The site on this thioredoxin poses a mixed chemical problem: exposed hydrophobic side chains on helices lie beside acidic and basic residues. A binder has to cover the greasy surface while leaving the charges either paired or in water. Our binder is a nanobody. Nothing here is measured; all structures and binding effects are computational predictions.

Target sequence: MEEWSIDQWNKERTNTEQTALFVYTTMCGTCQVAEKMLAIIQTMRPNLRIGKINVQFASQLVEQYKIESVPCLLVEKQGNMEQKLYAFQSVPYLLEIFDKKTLT

Starting nanobody: QVQLQESGGGLVQAGGSLRLSCAAAGRNSSTIVFGWFRQAPGKEREFVGTMIWKRGRTYYADSVKGRFIISRDNAKNTVYLQMNSLKPEDTAVYYCAAVMELNPGLYITIYWGQGTQVTVSS

Co-folded model of the target and the binder:
């Protein structure tokens, strides 16, 4: 999972059908568990654009998205905020978050 | 204990077709995702495609999209990779992988098969 700047996040969210940003801090056990779940998902769905940012470099995003704690996952589809989540729950739950419905 | 068993590999001419099978053998486990990966000699393992088990949704690498089709047989607990219009570049050892939950809500990991050789001659 690639470390992103705020500028990278804004580029990805405008240029990609679905984009996610994992907001974390160091020395955070719940962040480590959450990152492991996202790593499994990214292995099985490598085309998902998922980046991470240390919250200490993300004050602008904390204000913009009203991030209240870490770990936090921001999920956007076509540049629109879809979810801001703090409870990562399980890999099946996260897979449903990322399961985008294509045109049928 | 979960075991993945690939079969169906072999030698095929360019333009030909081959179907790989992957059977999951194990009890007291829930499959979340099946995936197909491949590794050519001297290269890193490459993603081929996945199926999300709950809804049957598939995702493919661009290099195989339109040529490879993932399907399943729930009665046999088996996933398939139908490979059409094969190219010499598709020559690799093909691995199946499964994301499985061994104990509900407690432990989840990726299981890998042993691999099956696919060789596409020109």
């Amino acid at each position: 999972m690639e470390e992103w700047s705020i500028d990278q996040w804004n580029k990805e969210r405008t240029n990609t059908e679905q984009t996610a940003l994992f907001v974390y801090t160091t020395m955070c056990g719940t962040c480590q568990v959450a990152e492991k779940m996202l790593a499994i998902i990214q292995t099985m769905r490598p085309n998902l654009r998922i980046g991470k940012i240390n919250v200490q470099f993300a004050s602008q995003l904390v204000e913009q998205y009203k991030i209240e704690s870490v770990p936090c996952l921001l999920v956007e589809k076509q540049g629109n905020m879809e979810q801001k989540l703090y409870a990562f729950q399980s890999v099946p739950y996260l897979l449903e978050i990322f399961d985008k419905k294509t045109l049928t | 204990q979960v075991q993945l068993q690939e079969s169906g590999g072999g030698l095929v001419q360019a333009g030909g077709s081959l179907r790989l099978s992957c059977a999951a053998a194990g009890r007291n486990s829930s499959t979340i995702v099946f995936g197909w990966f491949r590794q050519a000699p001297g290269k890193e393992r490459e993603f081929v495609g996945t199926m999300i088990w709950k809804r049957g949704r598939t995702y493919y690498a661009d290099s195989v999209k339109g040529r490879f089709i993932i399907s399943r047989d729930n009665a046999k607990n088996t996933v398939y990779l139908q490979m059409n219009s094969l190219k010499p570049e598709d020559t690799a050892v093909y691995y199946c992988a499964a994301v499985m939950e061994l104990n509900p809500g407690l432990y989840i990991t990726i299981y890998w098969g042993q691999g099956t050789q696919v060789t596409v001659s020109s």

Numbering runs sequentially along each chain, without an antibody scheme. At the start, the binder's CDR3 covers target I40, T43, M44 and V91, CDR1 meets target M44 and P92, and CDR2 reaches target R45, E96 and D99.

## Variant 1: I52W and R57G

The model predicts greatly impaired binding for I52W with R57G. In the starting CDR2, I52 rests against target L95 and R57 forms a salt bridge with target D99. The variant cannot be placed reliably, so either added bulk or lost charge could be responsible.

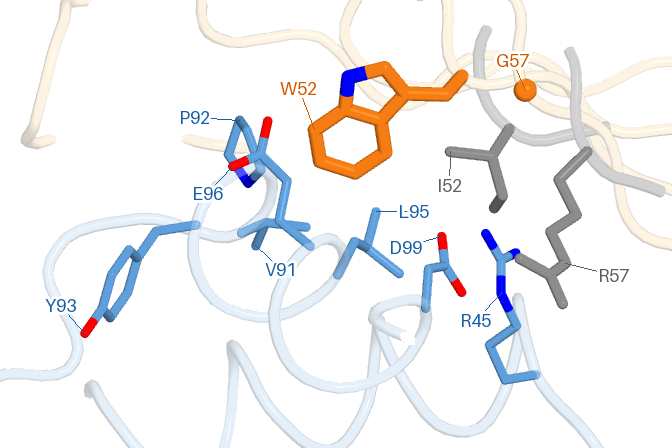
I52W and R57G near target L95, E96 and D99, with old side chains gray, new ones orange and target residues blue. Throughout, dashed lines are the polar contacts of just the one model drawn; the text goes by what most predictions agree on, which may be fewer bonds.

## Variant 2: V33G and Y59V

Modeled here is V33G with Y59V, and it appears to impair binding severely. V33 in CDR1 touches target M44, while Y59 in CDR2 lies against target R45 and hydrogen-bonds to R45 and D99. Shortening both probably removes these contacts, and no dependable pose remains.

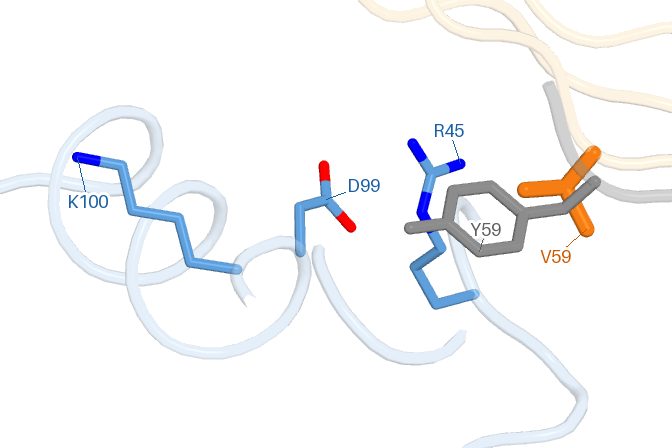
Y59V beside target R45 and D99.

## Variant 3: R57S and A97M

The R57S, A97M variant's predicted grip is far looser than before. Serine cannot reproduce the salt bridge to target D99, and methionine enlarges a CDR3 residue that only grazes target M44. With the new pose uncertain, both remain possible causes.

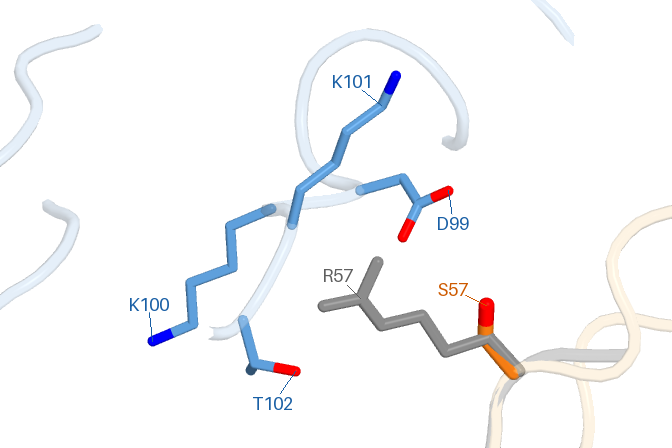
R57S, overlaid on the earlier pose, near target D99 and K101.

## Variant 4: R55Y and I110Y

R55Y with I110Y versus the working design: a large predicted advantage to the working design. R55 in CDR2 only brushes target D99, whereas I110 in CDR3 sits against target I40 and T43. A tyrosine ring may crowd that helix, although the variant's placement is too uncertain to tell.

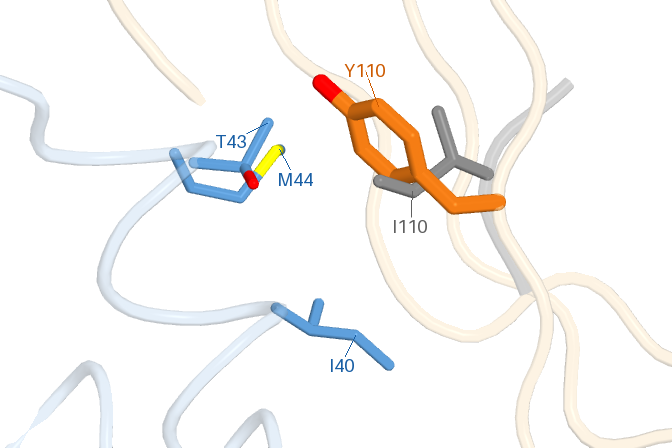
I110Y beside target I40, T43 and M44.

## Variant 5: N28P and I108V

The model reports essentially unaltered binding for N28P with I108V. Position 28 in CDR1 makes no lasting target contact as either residue. In CDR3, valine keeps isoleucine's contacts with target I40 and V91, suggesting that the extra carbon is dispensable. The starting nanobody remains the working design.

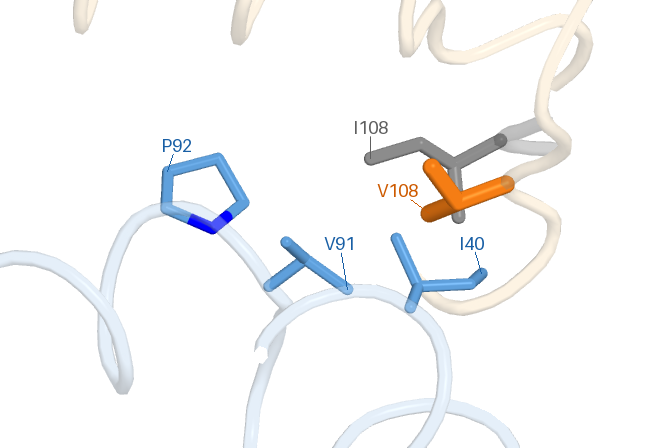
I108V beside target I40 and V91.

## Variant 6: T50V and Y59N

When T50V and Y59N are modeled in CDR2, they appear to impair binding. Valine lacks threonine's hydroxyl, and the hydrogen bond to the backbone of target M44 disappears. N59 still hydrogen-bonds to target D99 but lets go of target R45. The whole binder shifts, with its framework F47 moving from target P46 to R45.

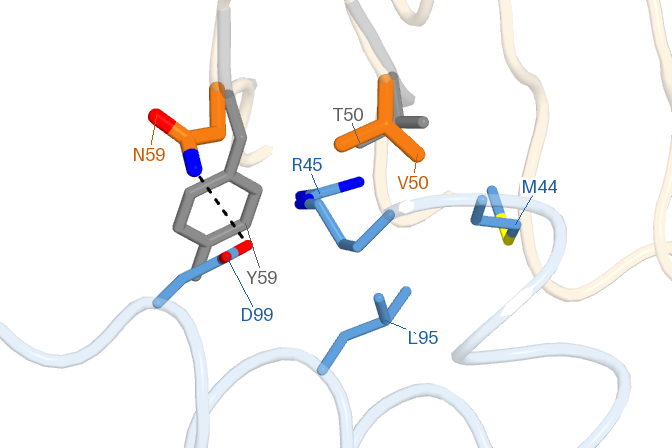
T50V and Y59N near target M44, R45 and D99, with the old binder overlaid on the new pose.

## Variant 7: V99L and I108V

With V99L and I108V, the predicted grip is tighter than before. Both CDR3 positions keep their partners: L99 meets target I40 and M44, and V108 meets target I40 and V91. Binder A97 now settles against target M44 and I52 against target D99, although Y59 loses its hydrogen bond to target R45 and R57 nears the like charge of target K101.

Since I108V appears neutral in variant 5, the longer leucine is the likelier contributor, perhaps by filling space better. Both changes enter the working design.

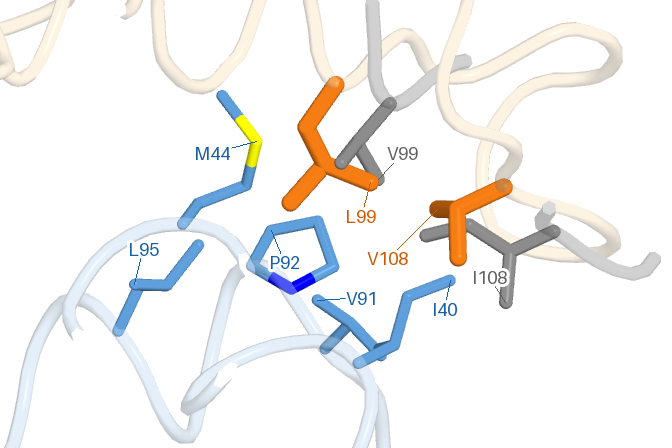
V99L and I108V against target I40, M44 and V91.

## Variant 8: F34V and I110M

Comparing F34V plus I110M with the working design, the predicted advantage goes to the working design. Position 34 in CDR1 hardly reaches target M44 either way. M110 keeps target T43 and M44 but loses I40, and binder A97 and L99 both come away from target M44. Branched isoleucine may support this cluster better than flexible methionine.

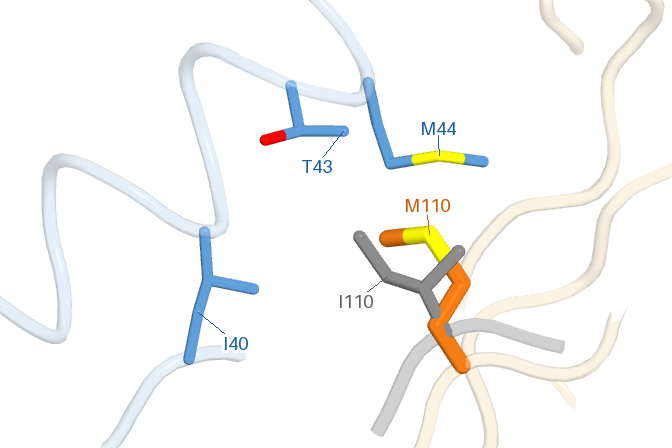
I110M beside target I40, T43 and M44.

## Variant 9: G35E and Y59E

For G35E with Y59E, the model gives strongly impaired binding. G35 in CDR1 skims target M44, and Y59 contacts target R45 and D99. No reliable pose emerges, but one carboxylate beside a hydrophobic surface and another beside an aspartate would plausibly both be costly.

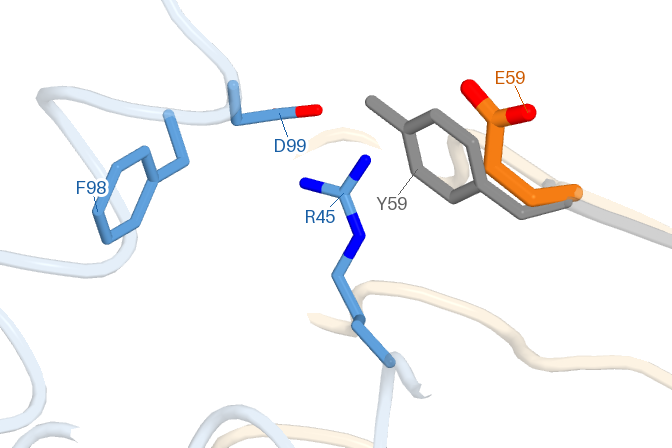
Y59E, overlaid on the earlier pose, near target R45 and D99.

## Variant 10: G35A and R55P

In this case G35A and R55P are modeled, and they appear to weaken binding greatly. In the working design, G35 lies close to target M44 and R55 pairs with target E96. Alanine may not fit, or proline may distort CDR2; without a trustworthy pose, we cannot choose.

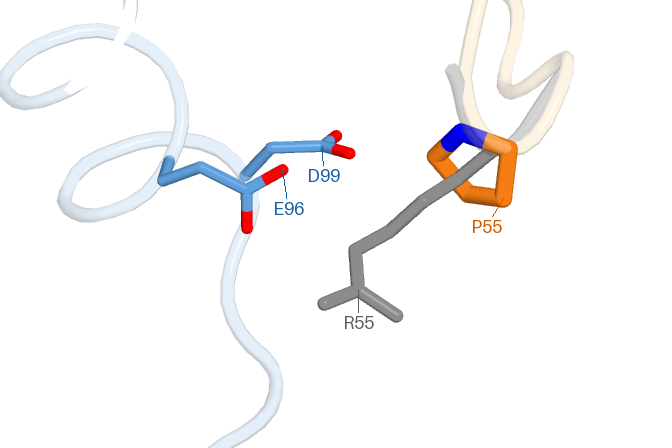
R55P, overlaid on the earlier pose, near target E96 and D99.

## Variant 11: W53V and R55S

The W53V, R55S variant's computed hold on the target is tighter than before. Within CDR2, S55 trades arginine's salt bridge with target E96 for a hydrogen bond to target D99. Neither residue at 53 keeps contact with the target. A small hydrogen-bond donor may suit position 55, but removing tryptophan could also help the loop indirectly. Both changes are carried forward.

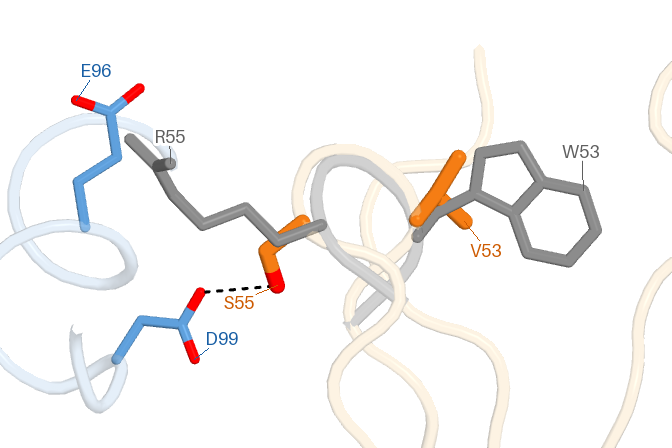
W53V and R55S with target E96 and D99.

## Variant 12: I32F and Y59V

I32F with Y59V against the working design: the prediction heavily favors the working design. F32 in CDR1 keeps target P92 and adds L95, but V59 gives up target R45 and D99 for N47. Binder R57 also loses its packing against target D99, and V108 against target I40. The new contacts apparently cannot make up for these losses.

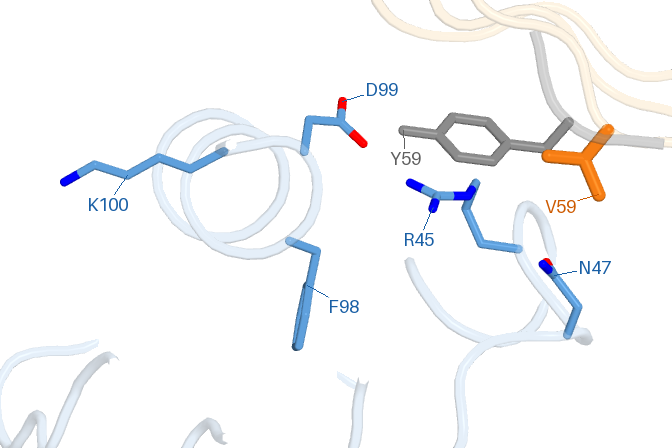
Y59V near target R45, N47 and D99.

## Variant 13: L99V and P104A

The model predicts impaired binding for L99V with P104A, both in CDR3. Position 104 has no persistent target contact before or after. V99 still touches target I40 and M44, but binder A97 and I110 lose M44, even as Y59 regains its hydrogen bond to target R45. This roughly mirrors variant 7 and again points to leucine, although losing proline may also loosen the loop.

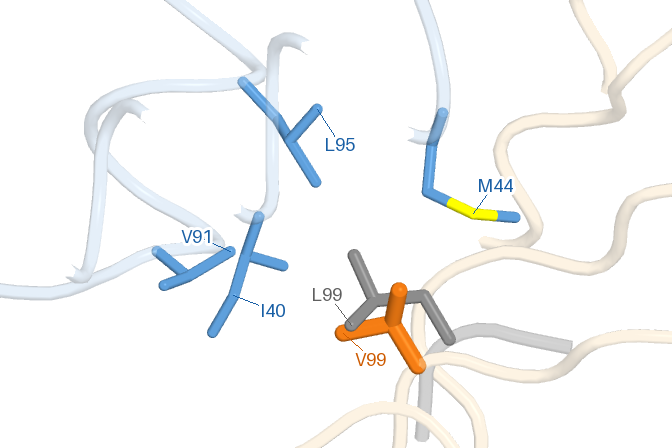
L99V beside target I40 and M44.

## Variant 14: V33L and R57E

Modeled together, V33L and R57E appear to impair binding sharply. V33 nestles against target M44 and L95, while R57 lies along target D99 and K101 and pairs with the aspartate. The variant finds no convincing pose. Glutamate would be expected to repel target D99, and leucine may be too large for its space.

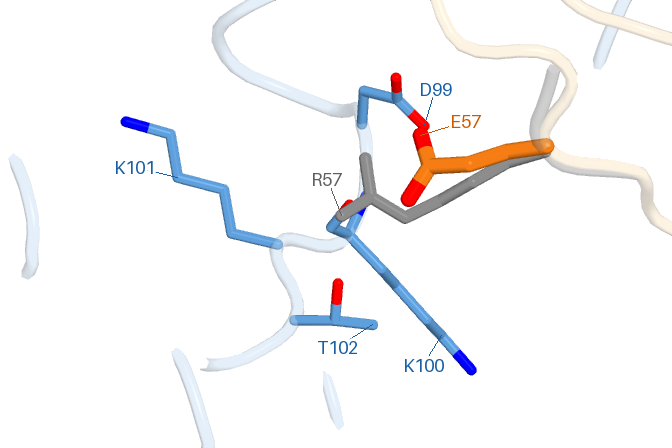
R57E, overlaid on the earlier pose, near target D99 and K101.

## Variant 15: T50G and R57S

With T50G and R57S, the predicted grip is much looser than before. T50 now only grazes target M44 and R45, so losing the salt bridge from R57 to target D99 is the more obvious suspect. Glycine could also destabilize CDR2, and the new pose is too uncertain to interpret.

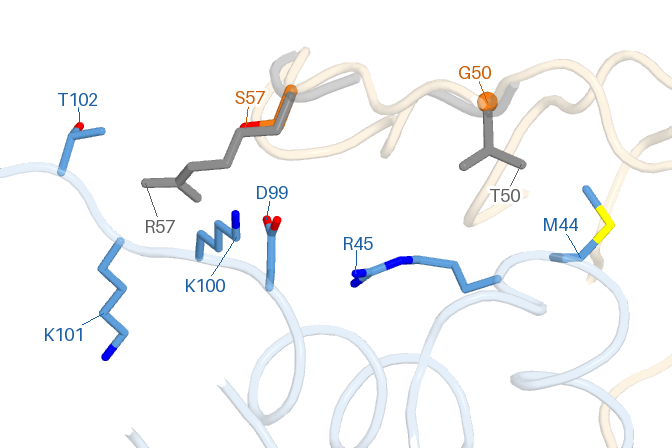
T50G and R57S, overlaid on the earlier pose, near target M44, R45 and D99.

## Variant 16: Y59H and E101Q

Y59H with E101Q versus the working design: predicted advantage to the working design. Binder position 101 in CDR3 only brushes target P92 in either form. H59 lies against target R45 and hydrogen-bonds to it, but the bond to target D99 is gone. Tyrosine seems long enough to serve both partners, whereas histidine, like asparagine earlier, serves only one.

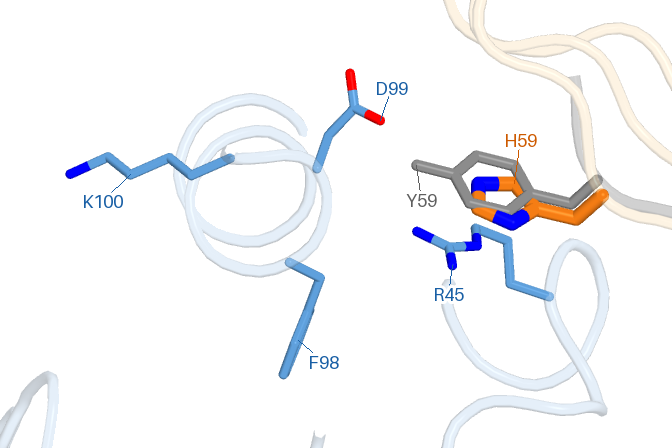
Y59H beside target R45 and D99.

## What this target wants

The best design is variant 11, which carries W53V, R55S, V99L and I108V and is predicted to bind far better than the start.

Final sequence: QVQLQESGGGLVQAGGSLRLSCAAAGRNSSTIVFGWFRQAPGKEREFVGTMIVKSGRTYYADSVKGRFIISRDNAKNTVYLQMNSLKPEDTAVYYCAALMELNPGLYVTIYWGQGTQVTVSS

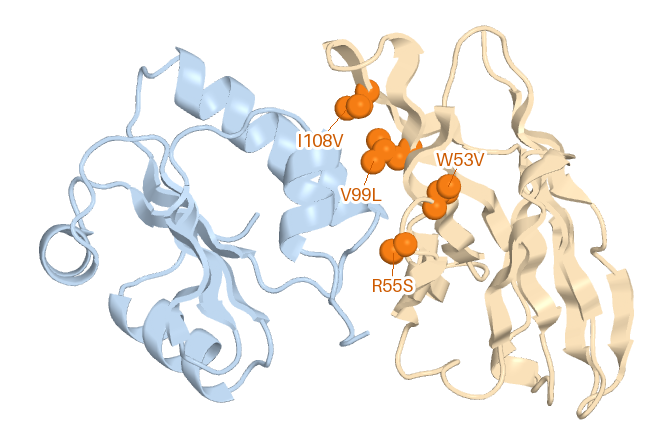
The final complex, with the target pale blue, the binder pale orange and side chains that differ from the start as orange spheres.

Because the changes come in pairs, preferences at single positions are inferences. Over target I40, T43, M44 and V91, the predictions favor closely fitted aliphatic side chains in CDR3: leucine at 99, isoleucine at 110, and valine or isoleucine at 108, with a small A97 alongside. Binder I32 and V33 extend this cover to target P92 and L95, and framework F47 covers target P46 and N47.

At the polar edge, the predictions favor surrounding target D99 with CDR2 partners: arginine at 57 for a salt bridge, tyrosine at 59 for a hydrogen bond plus contact with target R45, and perhaps serine at 55. Binder K54 pairs with target E96. The predictions disfavor variants that put acids near target D99, replace binder R57 or Y59, or enlarge binder positions 33, 35, 97 or 110 around target M44.